The binder covers a surface built from loops and adjoining stretches of helix, where exposed aromatic rings lie among charged and polar side chains. This surface belongs to a gamma-glutamylcyclotransferase family protein from Bacillaceae, and the binder is an antibody Fv.

Target sequence: MKNTFKVFVYGTLLVDESNHHVAKPYLHSVEPGIVKGFLYTVGPYPALLADPNGMEIKGEWFTVDAVGLKRMDELEGYHENRDQNYYERIIINDCYSNAEGFVYVFKEEQVAGLDLIECGSWRDYRNNK

Starting design: VH: EVQLQQSGAELVKPGASVKLSCTASGFTDKYPQMHWVKQRPEQGLEWIGRIFINNGNTKYDPKFQGKATITADTSSNSAYLQLSSLTSEDTAVYYCSRDSKQSPLLYWGQGTLVTVSA VL: DIQMTQSPSSLSASLGGKVTITCKASQDIDDSLAWYQHKPGKGPRLLIHYASSLQPGIPSRFSGSGSGRDYSFSISNLEPEDIATYYCLQYVSSPTFGGGTKLEIK

Predicted complex (target, then binder):
């Protein structure tokens, strides 16, 4: 059954964050997760640069159906048949569990000049602002 | 609240160059991509190119390579369009524009009229 | 290098009526298509993105449809403020506008 997808979220889609409602109707499960990279603030939302040599980035693994994945893609400005998207969607692995799935990322050229979120957590960063 | 403010109208002679500016203010995010679009009377809208303001990376429509040069100043959150070797074909309104996450070219400046006249 | 063929180039309609404008892409663009309204002295206004998704604040009498290479844009219950030029835009790659459609109210 290939009707569900795992997606690592780390920003406004997180449980209790401003855009969680986009995923919530299609959400089968939520589990804590950690991936490697560098987290930047774009202002009202973050962007991840995935990097296996980067920092530990805190987030949540969502399991969603295909409609949920499509809605999350639309929110993040991603379409698989576009050459350039607002966020790109790639495959990533959890640091500690066997979880593997999608994550929305910026490319290196998009993050140059943005401020690094040194604590690796959007929620903690936002709460300390 | 959000605004793309463009420089004023230009009256220039054939063969000269002109540099137009576009300054972003009121945006809550630092998404770096800015577009330039040309609008000639009777010919519609034409995408010229785009720049990432944070690092100067550009991409152009092939029709404008050699004609247009897009630059940026990160400190003022501004993009610039320089047009060289002006001819009557360059008489147009030039717009800057910015995307949102869901929508292409959502925010637009007011436009800058360039008139090339002998 | 994706070309957009927009039809018609101009059209005239009555208040309260309905108009339909089409755009054909030179290749499949998989709904990466937007529609803009442009009035003299102002920057273009985005009406519809992703072929059929209406921007916030845009009246529901504006609509978009289509798929693949063939897309349509309609305005129902025409009002005087709808006098404008309308453009499609593909955004699969470097954006390309259609040639535009000038709408007049007779």
């Amino acid at each position: 059954m290939k009707n569900t997808f795992k997606v690592f979220v780390y920003g406004t889609l997180l449980v209790d964050e401003s855009n969680h409602h986009v995923a919530k109707p299609y959400l089968h499960s939520v589990e804590p997760g950690i991936v490697k990279g560098f987290l930047y603030t774009v202002g009202p939302y973050p962007a991840l640069l995935a990097d296996p040599n980067g920092m530990e980035i805190k987030g949540e693994w969502f399991t969603v159906d295909a409609v949920g994945l499509k809605r999350m893609d639309e929110l993040e400005g991603y379409h698989e048949n576009r050459d350039q998207n607002y966020y790109e969607r790639i495959i990533i692995n959890d640091c500690y569990s066997n979880a593997e799935g999608f994550v929305y990322v910026f490319k290196e050229e998009q993050v140059a000049g943005l401020d690094l979120i040194e604590c690796g957590s959007w929620r903690d960063y936002r709460n300390n602002k | 609240e959000v605004q793309l403010q463009q420089s004023g109208a230009e009256l220039v002679k054939p063969g000269a160059s002109v540099k137009l500016s576009c300054t972003a203010s009121g945006f809550t995010d630092k998404y770096p991509q800015m577009h330039w679009v040309k609008q000639r009377p009777e010919q519609g809208l034409e995408w010229i190119g785009r720049i990432f303001i944070n690092n100067g990376n550009t991409k152009y429509d092939p029709k404008f390579q050699g004609k247009a040069t897009i630059t940026a100043d990160t400190s003022s959150n501004s993009a610039y369009l320089q047009l060289s070797s002006l001819t009557s074909e360059d008489t147009a309104v030039y717009y800057c524009s910015r995307d949102s996450k869901q929508s292409p070219l959502l925010y637009w400046g007011q436009g800058t009229l360039v008139t090339v006249s002998a | 290098d994706i070309q957009m063929t927009q039809s018609p180039s101009s059209l005239s309609a009555s208040l309260g009526g309905k108009v339909t404008i089409t755009c054909k892409a030179s290749q499949d663009i998989d709904d990466s298509l937007a529609w803009y309204q442009h009035k003299p002295g102002k920057g273009p206004r985005l009406l519809i993105h992703y072929a059929s998704s209406l921007q916030p604040g845009i009246p529901s009498r504006f609509s978009g449809s289509g798929s693949g290479r063939d897309y349509s844009f309609s305005i129902s219950n025409l009002e005087p403020e709808d006098i404008a030029t309308y453009y499609c835009l593909q955004y699969v790659s470097s954006p390309t506008f259609g040639g535009g459609t000038k709408l007049e109210i007779k």

Every structure and binding outcome here comes from computation, not experiment. Binder residues carry H: for the heavy chain or L: for the light chain, and target residues have no prefix. Numbering runs sequentially along each chain, without an antibody scheme. Each mutant is made from, and compared with, the current lead, which is initially the starting design.

Problem: In CDR-H3, H:K101 forms a salt bridge with E76 and lies against Y45, Y86 and Y87. Is complex formation predicted to be favoured or disfavoured by H:K101→Y?

Solution: Strongly disfavoured. The mutant cannot be placed reliably on the target, so its contacts are unknown. Lysine probably suits this site because its slender chain fits among the rings while its charge reaches E76, a combination tyrosine lacks.

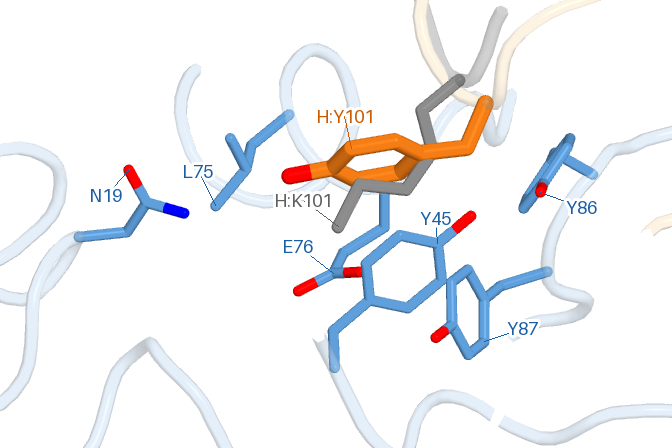
H:K101→Y near Y45, E76, Y86 and Y87, with the old side chain in gray, the new in orange and target residues in blue. These views use one predicted model apiece and draw its polar contacts as dashes; the text counts only contacts that most of the models share.

Problem: In CDR-H1, H:D29 touches V42, P44 and Y45 and hydrogen-bonds to Y45, while H:Y31 rests on Y86 and F106. Would H:D29→P with H:Y31→W be expected to raise or lower binding?

Solution: Lower it, most likely, and by a lot. No dependable bound structure emerges. Proline cannot reproduce aspartate's side-chain hydrogen bond, and tryptophan may be too bulky, but either mutation could be responsible.

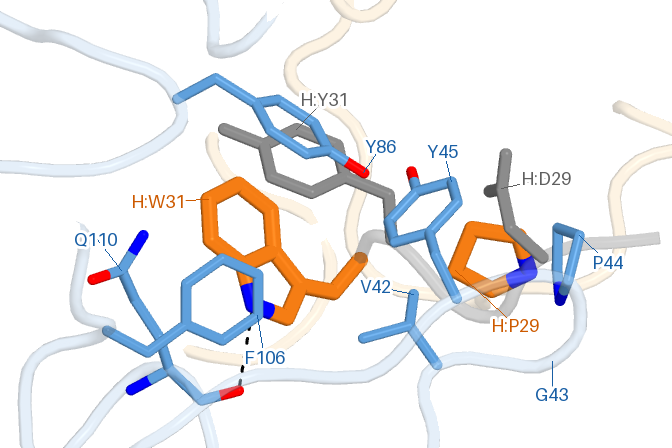
H:D29→P and H:Y31→W near P44, Y45, Y86 and F106.

Problem: H:D29 hydrogen-bonds to Y45, and L:Y50 in CDR-L2 both leans on H79 and hydrogen-bonds to it. Is the mutant with H:D29→S and L:Y50→R predicted to hold the target more tightly?

Solution: Seemingly not; its modelled grip loosens greatly, and its placement is uncertain. Serine may fall short of Y45, or arginine may be repelled by the nearby K70 and R82.

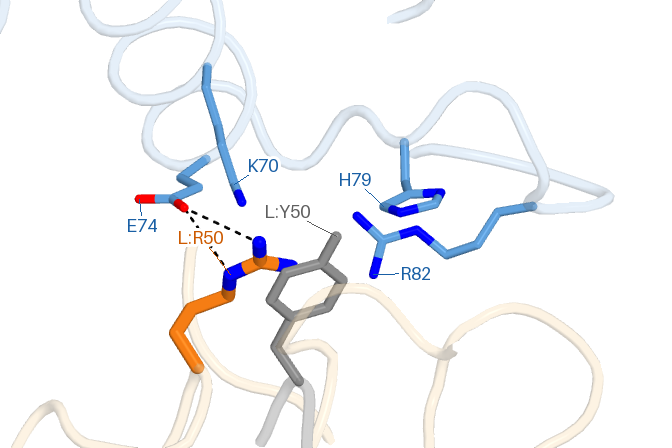
L:Y50→R near K70, E74, H79 and R82.

Problem: In CDR-L1, L:S32 touches R82 and hydrogen-bonds to it. Pick the word for the L:S32→L mutant's predicted binding: stronger or weaker?

Solution: Stronger, and this mutant becomes the current lead. Leucine gives up the hydrogen bond but nestles against both H79 and R82, while the backbone of L:Y91 gains a hydrogen bond to R82. Histidine's ring and arginine's long chain offer packing surface despite their polarity, which leucine probably covers better than serine.

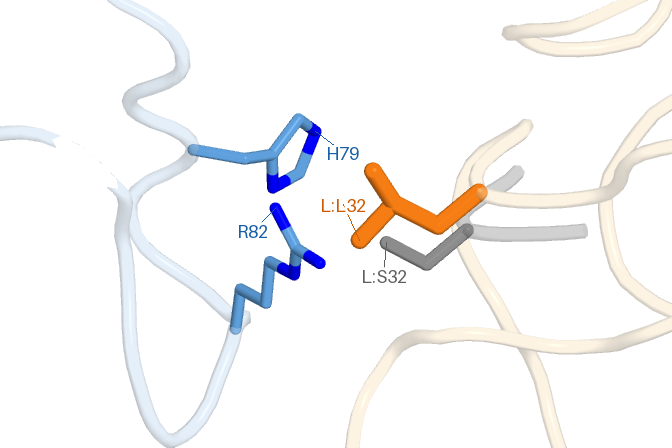
L:S32→L beside H79 and R82.

Problem: H:Y31 now rests on Y86, and L:Y91 in CDR-L3 lies against R82. Could you check whether H:Y31→D with L:Y91→F gives the target a stronger predicted partner than the current lead?

Solution: No, a weaker one in the prediction. Phenylalanine preserves the R82 contacts, but aspartate leaves Y86 and only grazes Q110. Hydrogen bonds to V42 and Q84 disappear, although L:D31 gains a salt bridge with K70. Lost packing at H:31 is the likelier cause, though it is not tested alone.

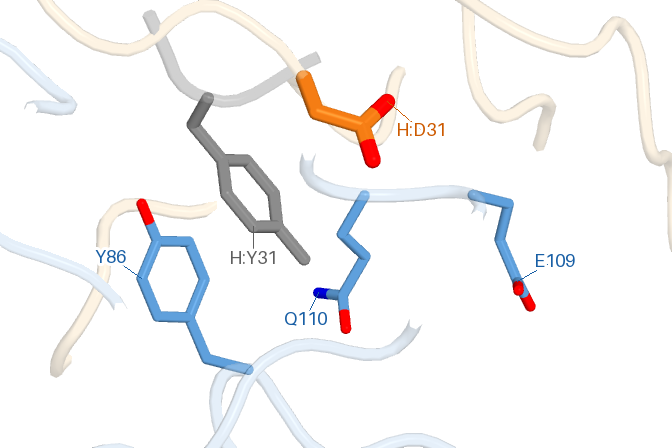
H:Y31→D near Y86, E109 and Q110.

Problem: H:T28 skims V42, G43 and P44, while H:K30 touches L114 and shares a backbone hydrogen bond with V42. Is complex formation predicted to be favoured or disfavoured by H:T28→Y with H:K30→V?

Solution: Disfavoured. Tyrosine settles on P44, and valine meets F106, Q110 and L114. However, the backbone bond to V42 is gone, and H:D29 loses its hold on P44 and Y45. The new packing seems to come at the price of displacing the loop.

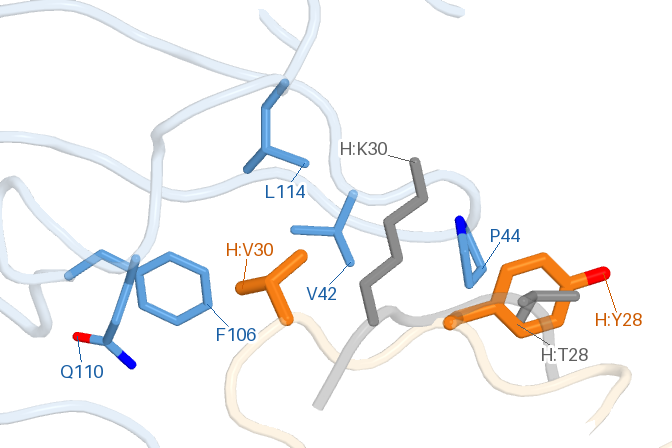
H:T28→Y and H:K30→V near V42, P44, F106 and L114, with the old binder laid onto the new pose.

Problem: H:P32 brushes Q110, and L:V92 hydrogen-bonds to D83, backbone to backbone. Relative to the current lead, would H:P32→Y with L:V92→K be expected to raise or lower binding?

Solution: Raise it, most likely, and substantially. Both mutations join L:S32→L in the current lead. L:K92 keeps the D83 bond and adds packing against N81, whereas H:Y32 makes no consistent contact with the target. Its neighbour H:Y31 gains packing on F106, a hydrogen bond to Q110 and another from its backbone to Y86. Meanwhile, H:Q33 and H:R50 lose their hydrogen bonds to Q84, and H:F52 leaves E109. Replacing proline may let CDR-H1 seat itself better, but neither mutation can be credited alone.

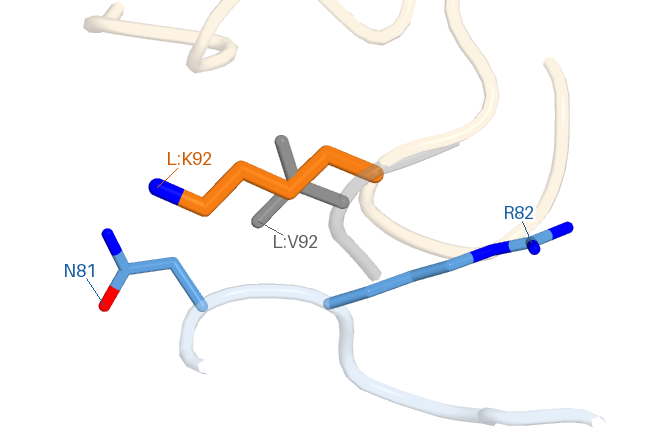
L:V92→K beside N81 and R82.

Problem: H:T28 makes only glancing contact with V42, G43 and P44. Is the H:T28→S mutant predicted to hold the target more tightly?

Solution: Seemingly not; its modelled grip stays similar, so threonine is kept. Serine skims the same residues, although H:D29 loses its packing against Y45. Threonine's extra methyl group apparently contributes little at this edge.

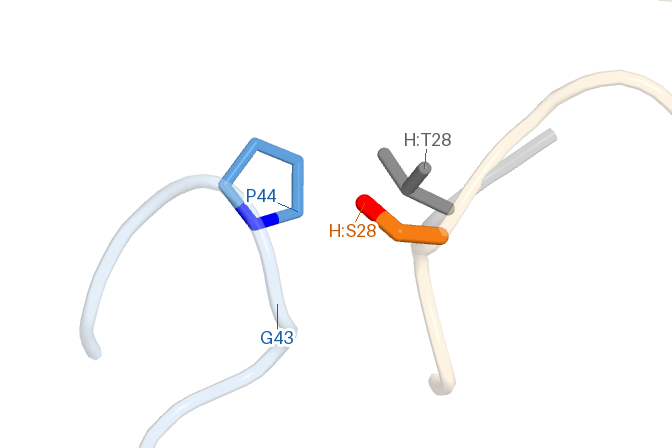
H:T28→S beside G43 and P44.

Problem: H:K30 now lies against V42, bonds to its backbone and forms a salt bridge with D115, while H:F52 in CDR-H2 rests on Q84. Pick the word for predicted binding after H:K30→L with H:F52→W: stronger or weaker?

Solution: Weaker. Leucine keeps the V42 contacts and trades the salt bridge for packing against L114. Tryptophan touches Q84 and Y86, and H:R50 regains its hydrogen bond to Q84. These contacts do not clearly explain the decline.

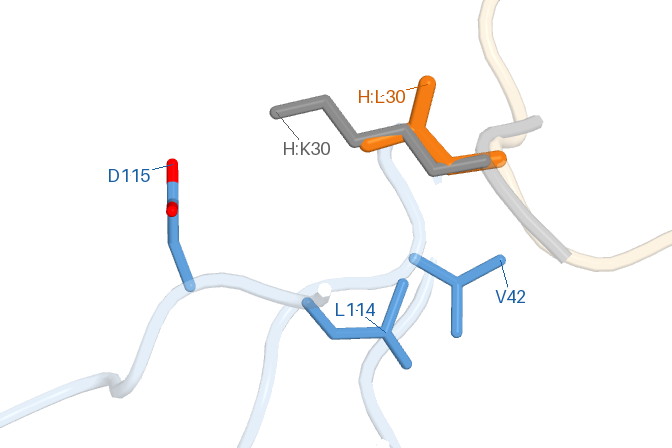
H:K30→L near V42, L114 and D115.

Problem: H:K30 engages V42 and pairs with D115. Could you check whether H:K30→V alone gives the target a stronger predicted partner?

Solution: No, a roughly equivalent one, so lysine stays. Valine retains the packing and backbone bond with V42, which H:Y31 now also touches. The D115 salt bridge therefore looks dispensable. This casts suspicion on H:T28→Y in the earlier pairing with valine, though that mutant comes from a different lead.

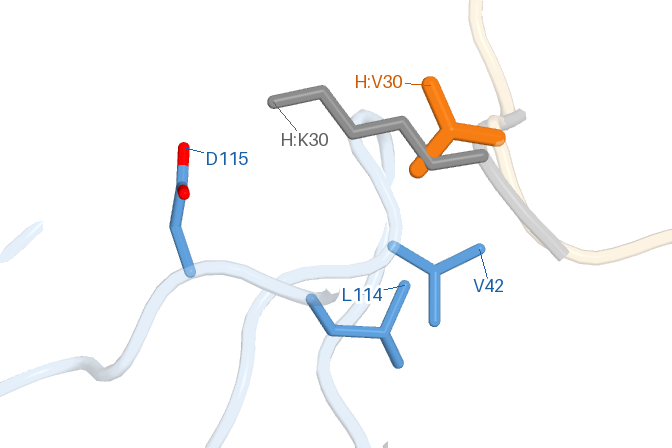
H:K30→V near V42, L114 and D115.

Problem: H:K101 pairs with E76 and lies against Y86 and Y87, while L:D30 touches H79 and N81. Is complex formation predicted to be favoured or disfavoured by H:K101→W with L:D30→E?

Solution: Disfavoured. Tryptophan contacts Y45, Y86 and Y87 but cannot form the salt bridge. Glutamate keeps aspartate's contacts and adds a hydrogen bond to N81, so the lost pairing with E76 is the more plausible cause.

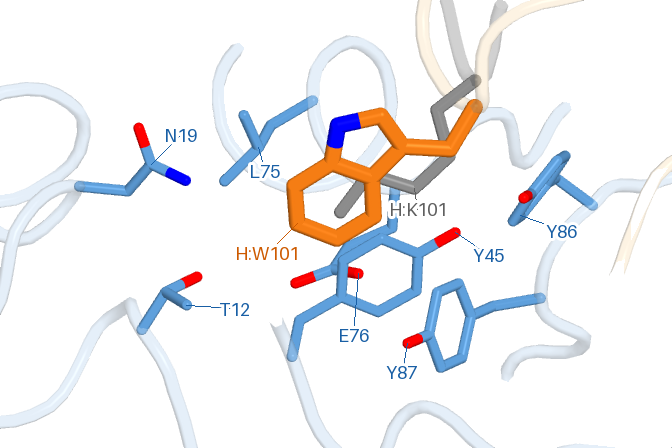
H:K101→W near Y45, E76, Y86 and Y87.

Problem: H:K30 and H:K101 form salt bridges with D115 and E76, respectively. Would H:K30→M with H:K101→W be expected to raise or lower binding?

Solution: Lower it, most likely. Both salt bridges vanish, and L:Y50 leaves K70. Methionine holds V42 much as the tolerated valine does. Tryptophan presses against Y45, E76, Y86 and Y87 and hydrogen-bonds to the L75 backbone, which suggests that even extensive contact cannot replace the charge at H:101.

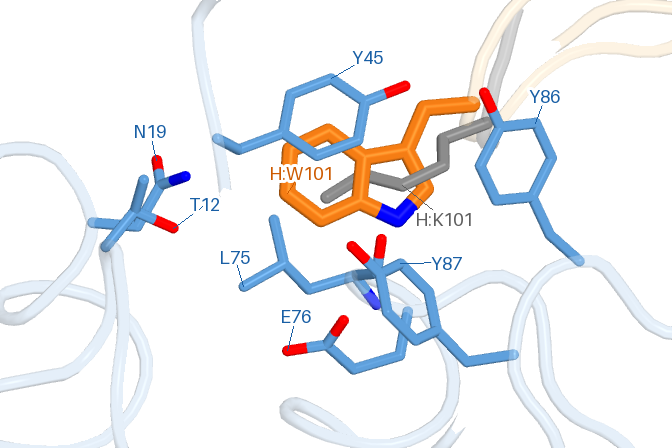
H:K101→W near Y45, L75, E76, Y86 and Y87.

Problem: H:Y31 lies against Y86, F106 and Q110, hydrogen-bonding to Y86 and Q110, while L:Y91 holds R82 through packing and a backbone bond. Is the mutant with H:Y31→G and L:Y91→V predicted to hold the target more tightly?

Solution: Seemingly not; its modelled grip loosens sharply. Glycine keeps only its backbone bond to Y86, and valine scarcely reaches R82. Contacts elsewhere with K70, H79 and D115 also go. Removing both rings probably leaves gaps, though their separate costs are unknown.

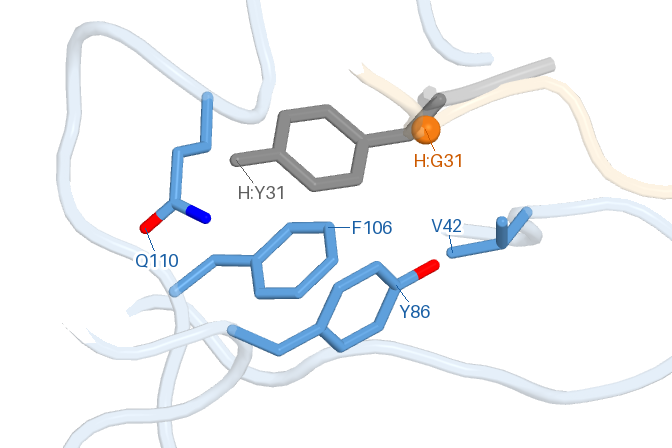
H:Y31→G near V42, Y86, F106 and Q110.

Problem: H:D29 sits against P44 and Y45 and hydrogen-bonds to Y45, while H:K30 engages V42 and D115. Pick the word for predicted binding after H:D29→N with H:K30→D: stronger or weaker?

Solution: Much weaker. Asparagine loses P44 and Y45 and merely brushes V42 and G43. The new aspartate touches V42 without the backbone bond or salt bridge, and hydrogen bonds from H:Y31 to Q110 and from H:N54 to A112 disappear. Repulsion from D115, loss of the Y45 bond or both may unseat the loop.

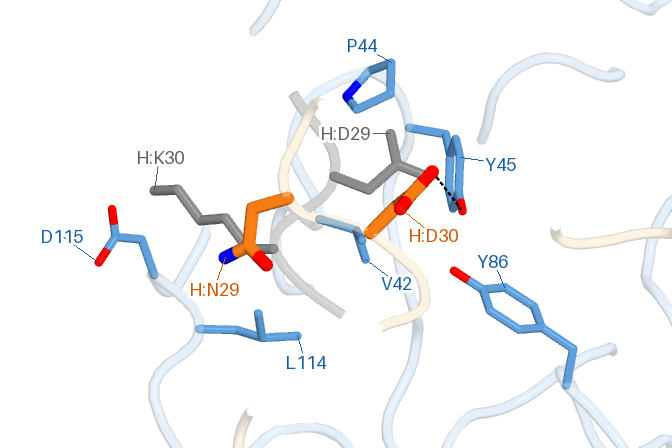
H:D29→N and H:K30→D near V42, P44, Y45 and D115.

Problem: H:Y31 contacts Y86, F106 and Q110, and H:F52 rests on Q84. Could you check whether H:Y31→M with H:F52→T gives the target a stronger predicted partner?

Solution: No, a comparable one, and the current lead stands. Methionine loses Q110 but keeps the backbone bond to Y86 and the packing against Y86 and F106. Threonine makes no lasting contact, while H:T28 gains P44 and H:R50 bonds to Q84. A sizeable nonpolar chain seems sufficient at H:31, although the mutations could offset each other.

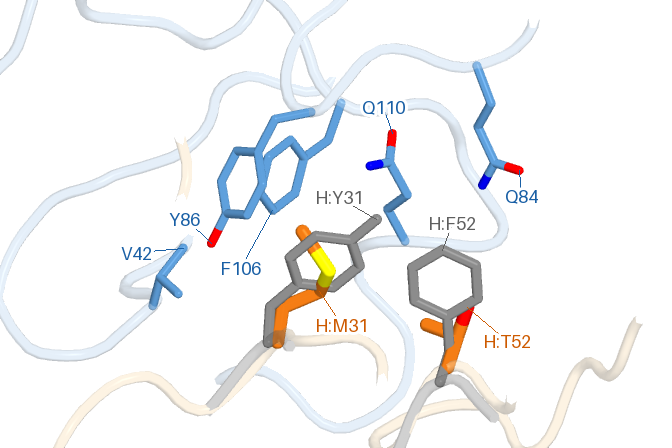
H:Y31→M and H:F52→T near Q84, Y86, F106 and Q110.

Problem: Besides packing against Y86, F106 and Q110, H:Y31 hydrogen-bonds to Q110 through its side chain. Is complex formation predicted to be favoured or disfavoured by H:Y31→F?

Solution: Neither; predicted formation is essentially unaffected, and tyrosine stays. Phenylalanine preserves the packing and the backbone bond to Y86, while the Q110 hydrogen bond and the contact between L:Y50 and K70 are lost. The hydroxyl group evidently adds little.

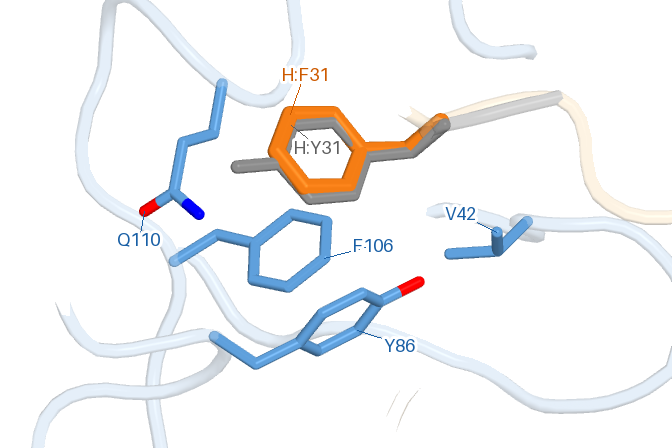
H:Y31→F near V42, Y86, F106 and Q110.

Problem: H:K101 engages E76, Y86 and Y87, and L:D30 touches H79 and N81. Would H:K101→N with L:D30→L be expected to raise or lower binding?

Solution: Lower it, most likely, and severely. Asparagine reaches only Y86, and leucine only N81. The binder shifts, shedding packing elsewhere against Y45, N81 and R82. This again fits a need for a long, positive side chain at H:101, though the light-chain mutation may contribute.

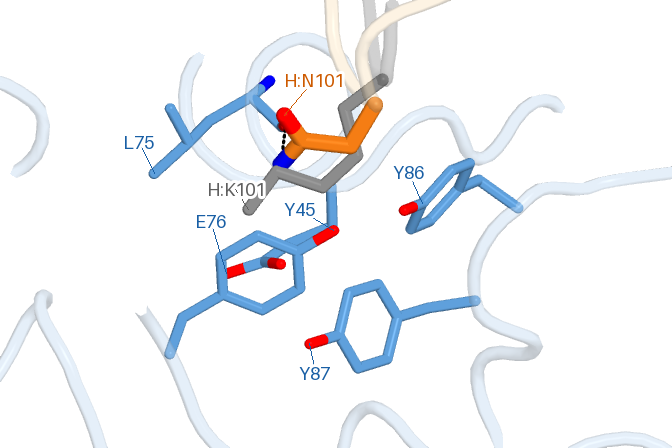
H:K101→N near Y45, E76, Y86 and Y87.

The best design overall carries L:S32→L, H:P32→Y and L:V92→K. It is predicted to bind far better than the starting design, with a confidently modelled interface.

Final design: VH: EVQLQQSGAELVKPGASVKLSCTASGFTDKYYQMHWVKQRPEQGLEWIGRIFINNGNTKYDPKFQGKATITADTSSNSAYLQLSSLTSEDTAVYYCSRDSKQSPLLYWGQGTLVTVSA VL: DIQMTQSPSSLSASLGGKVTITCKASQDIDDLLAWYQHKPGKGPRLLIHYASSLQPGIPSRFSGSGSGRDYSFSISNLEPEDIATYYCLQYKSSPTFGGGTKLEIK

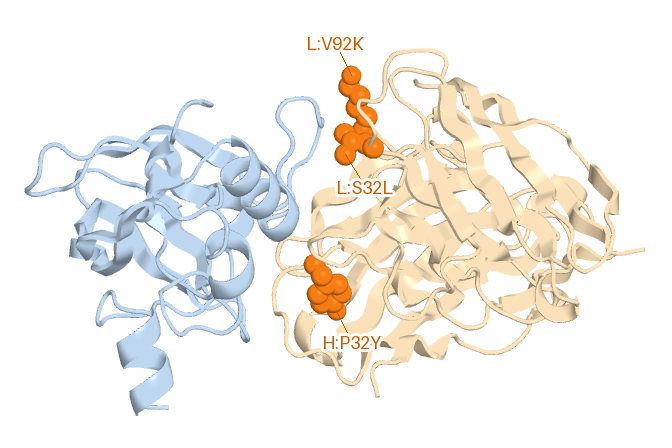
The final complex, with the target in pale blue, the binder in pale orange and the side chains that differ from the start as orange spheres.

On the heavy chain, the predictions favour lysine at H:101, reaching past Y86 and Y87 to E76. They also favour a large, mostly nonpolar side chain at H:31 against Y86 and F106, whether tyrosine, phenylalanine or apparently methionine. Aspartate at H:29 looks worth keeping for its bond to Y45, though it is only ever changed alongside another residue. At H:30, lysine and valine both serve, and the backbone bond to V42 seems to matter more than the salt bridge.

On the light chain, the predictions favour covering the target loop from H79 to D83, with leucine at L:32 and probably an aromatic ring at L:91. Lysine at L:92 and tyrosine at H:32 are favoured as a pair.

The predictions argue against uncharged replacements at H:101 and, on the evidence of paired mutations, against tiny or acidic residues at H:31, aspartate at H:30, arginine at L:50 and extra bulk at H:28 or H:52. Added packing appears most useful when it leaves CDR-H1 seated and the salt bridge to E76 intact.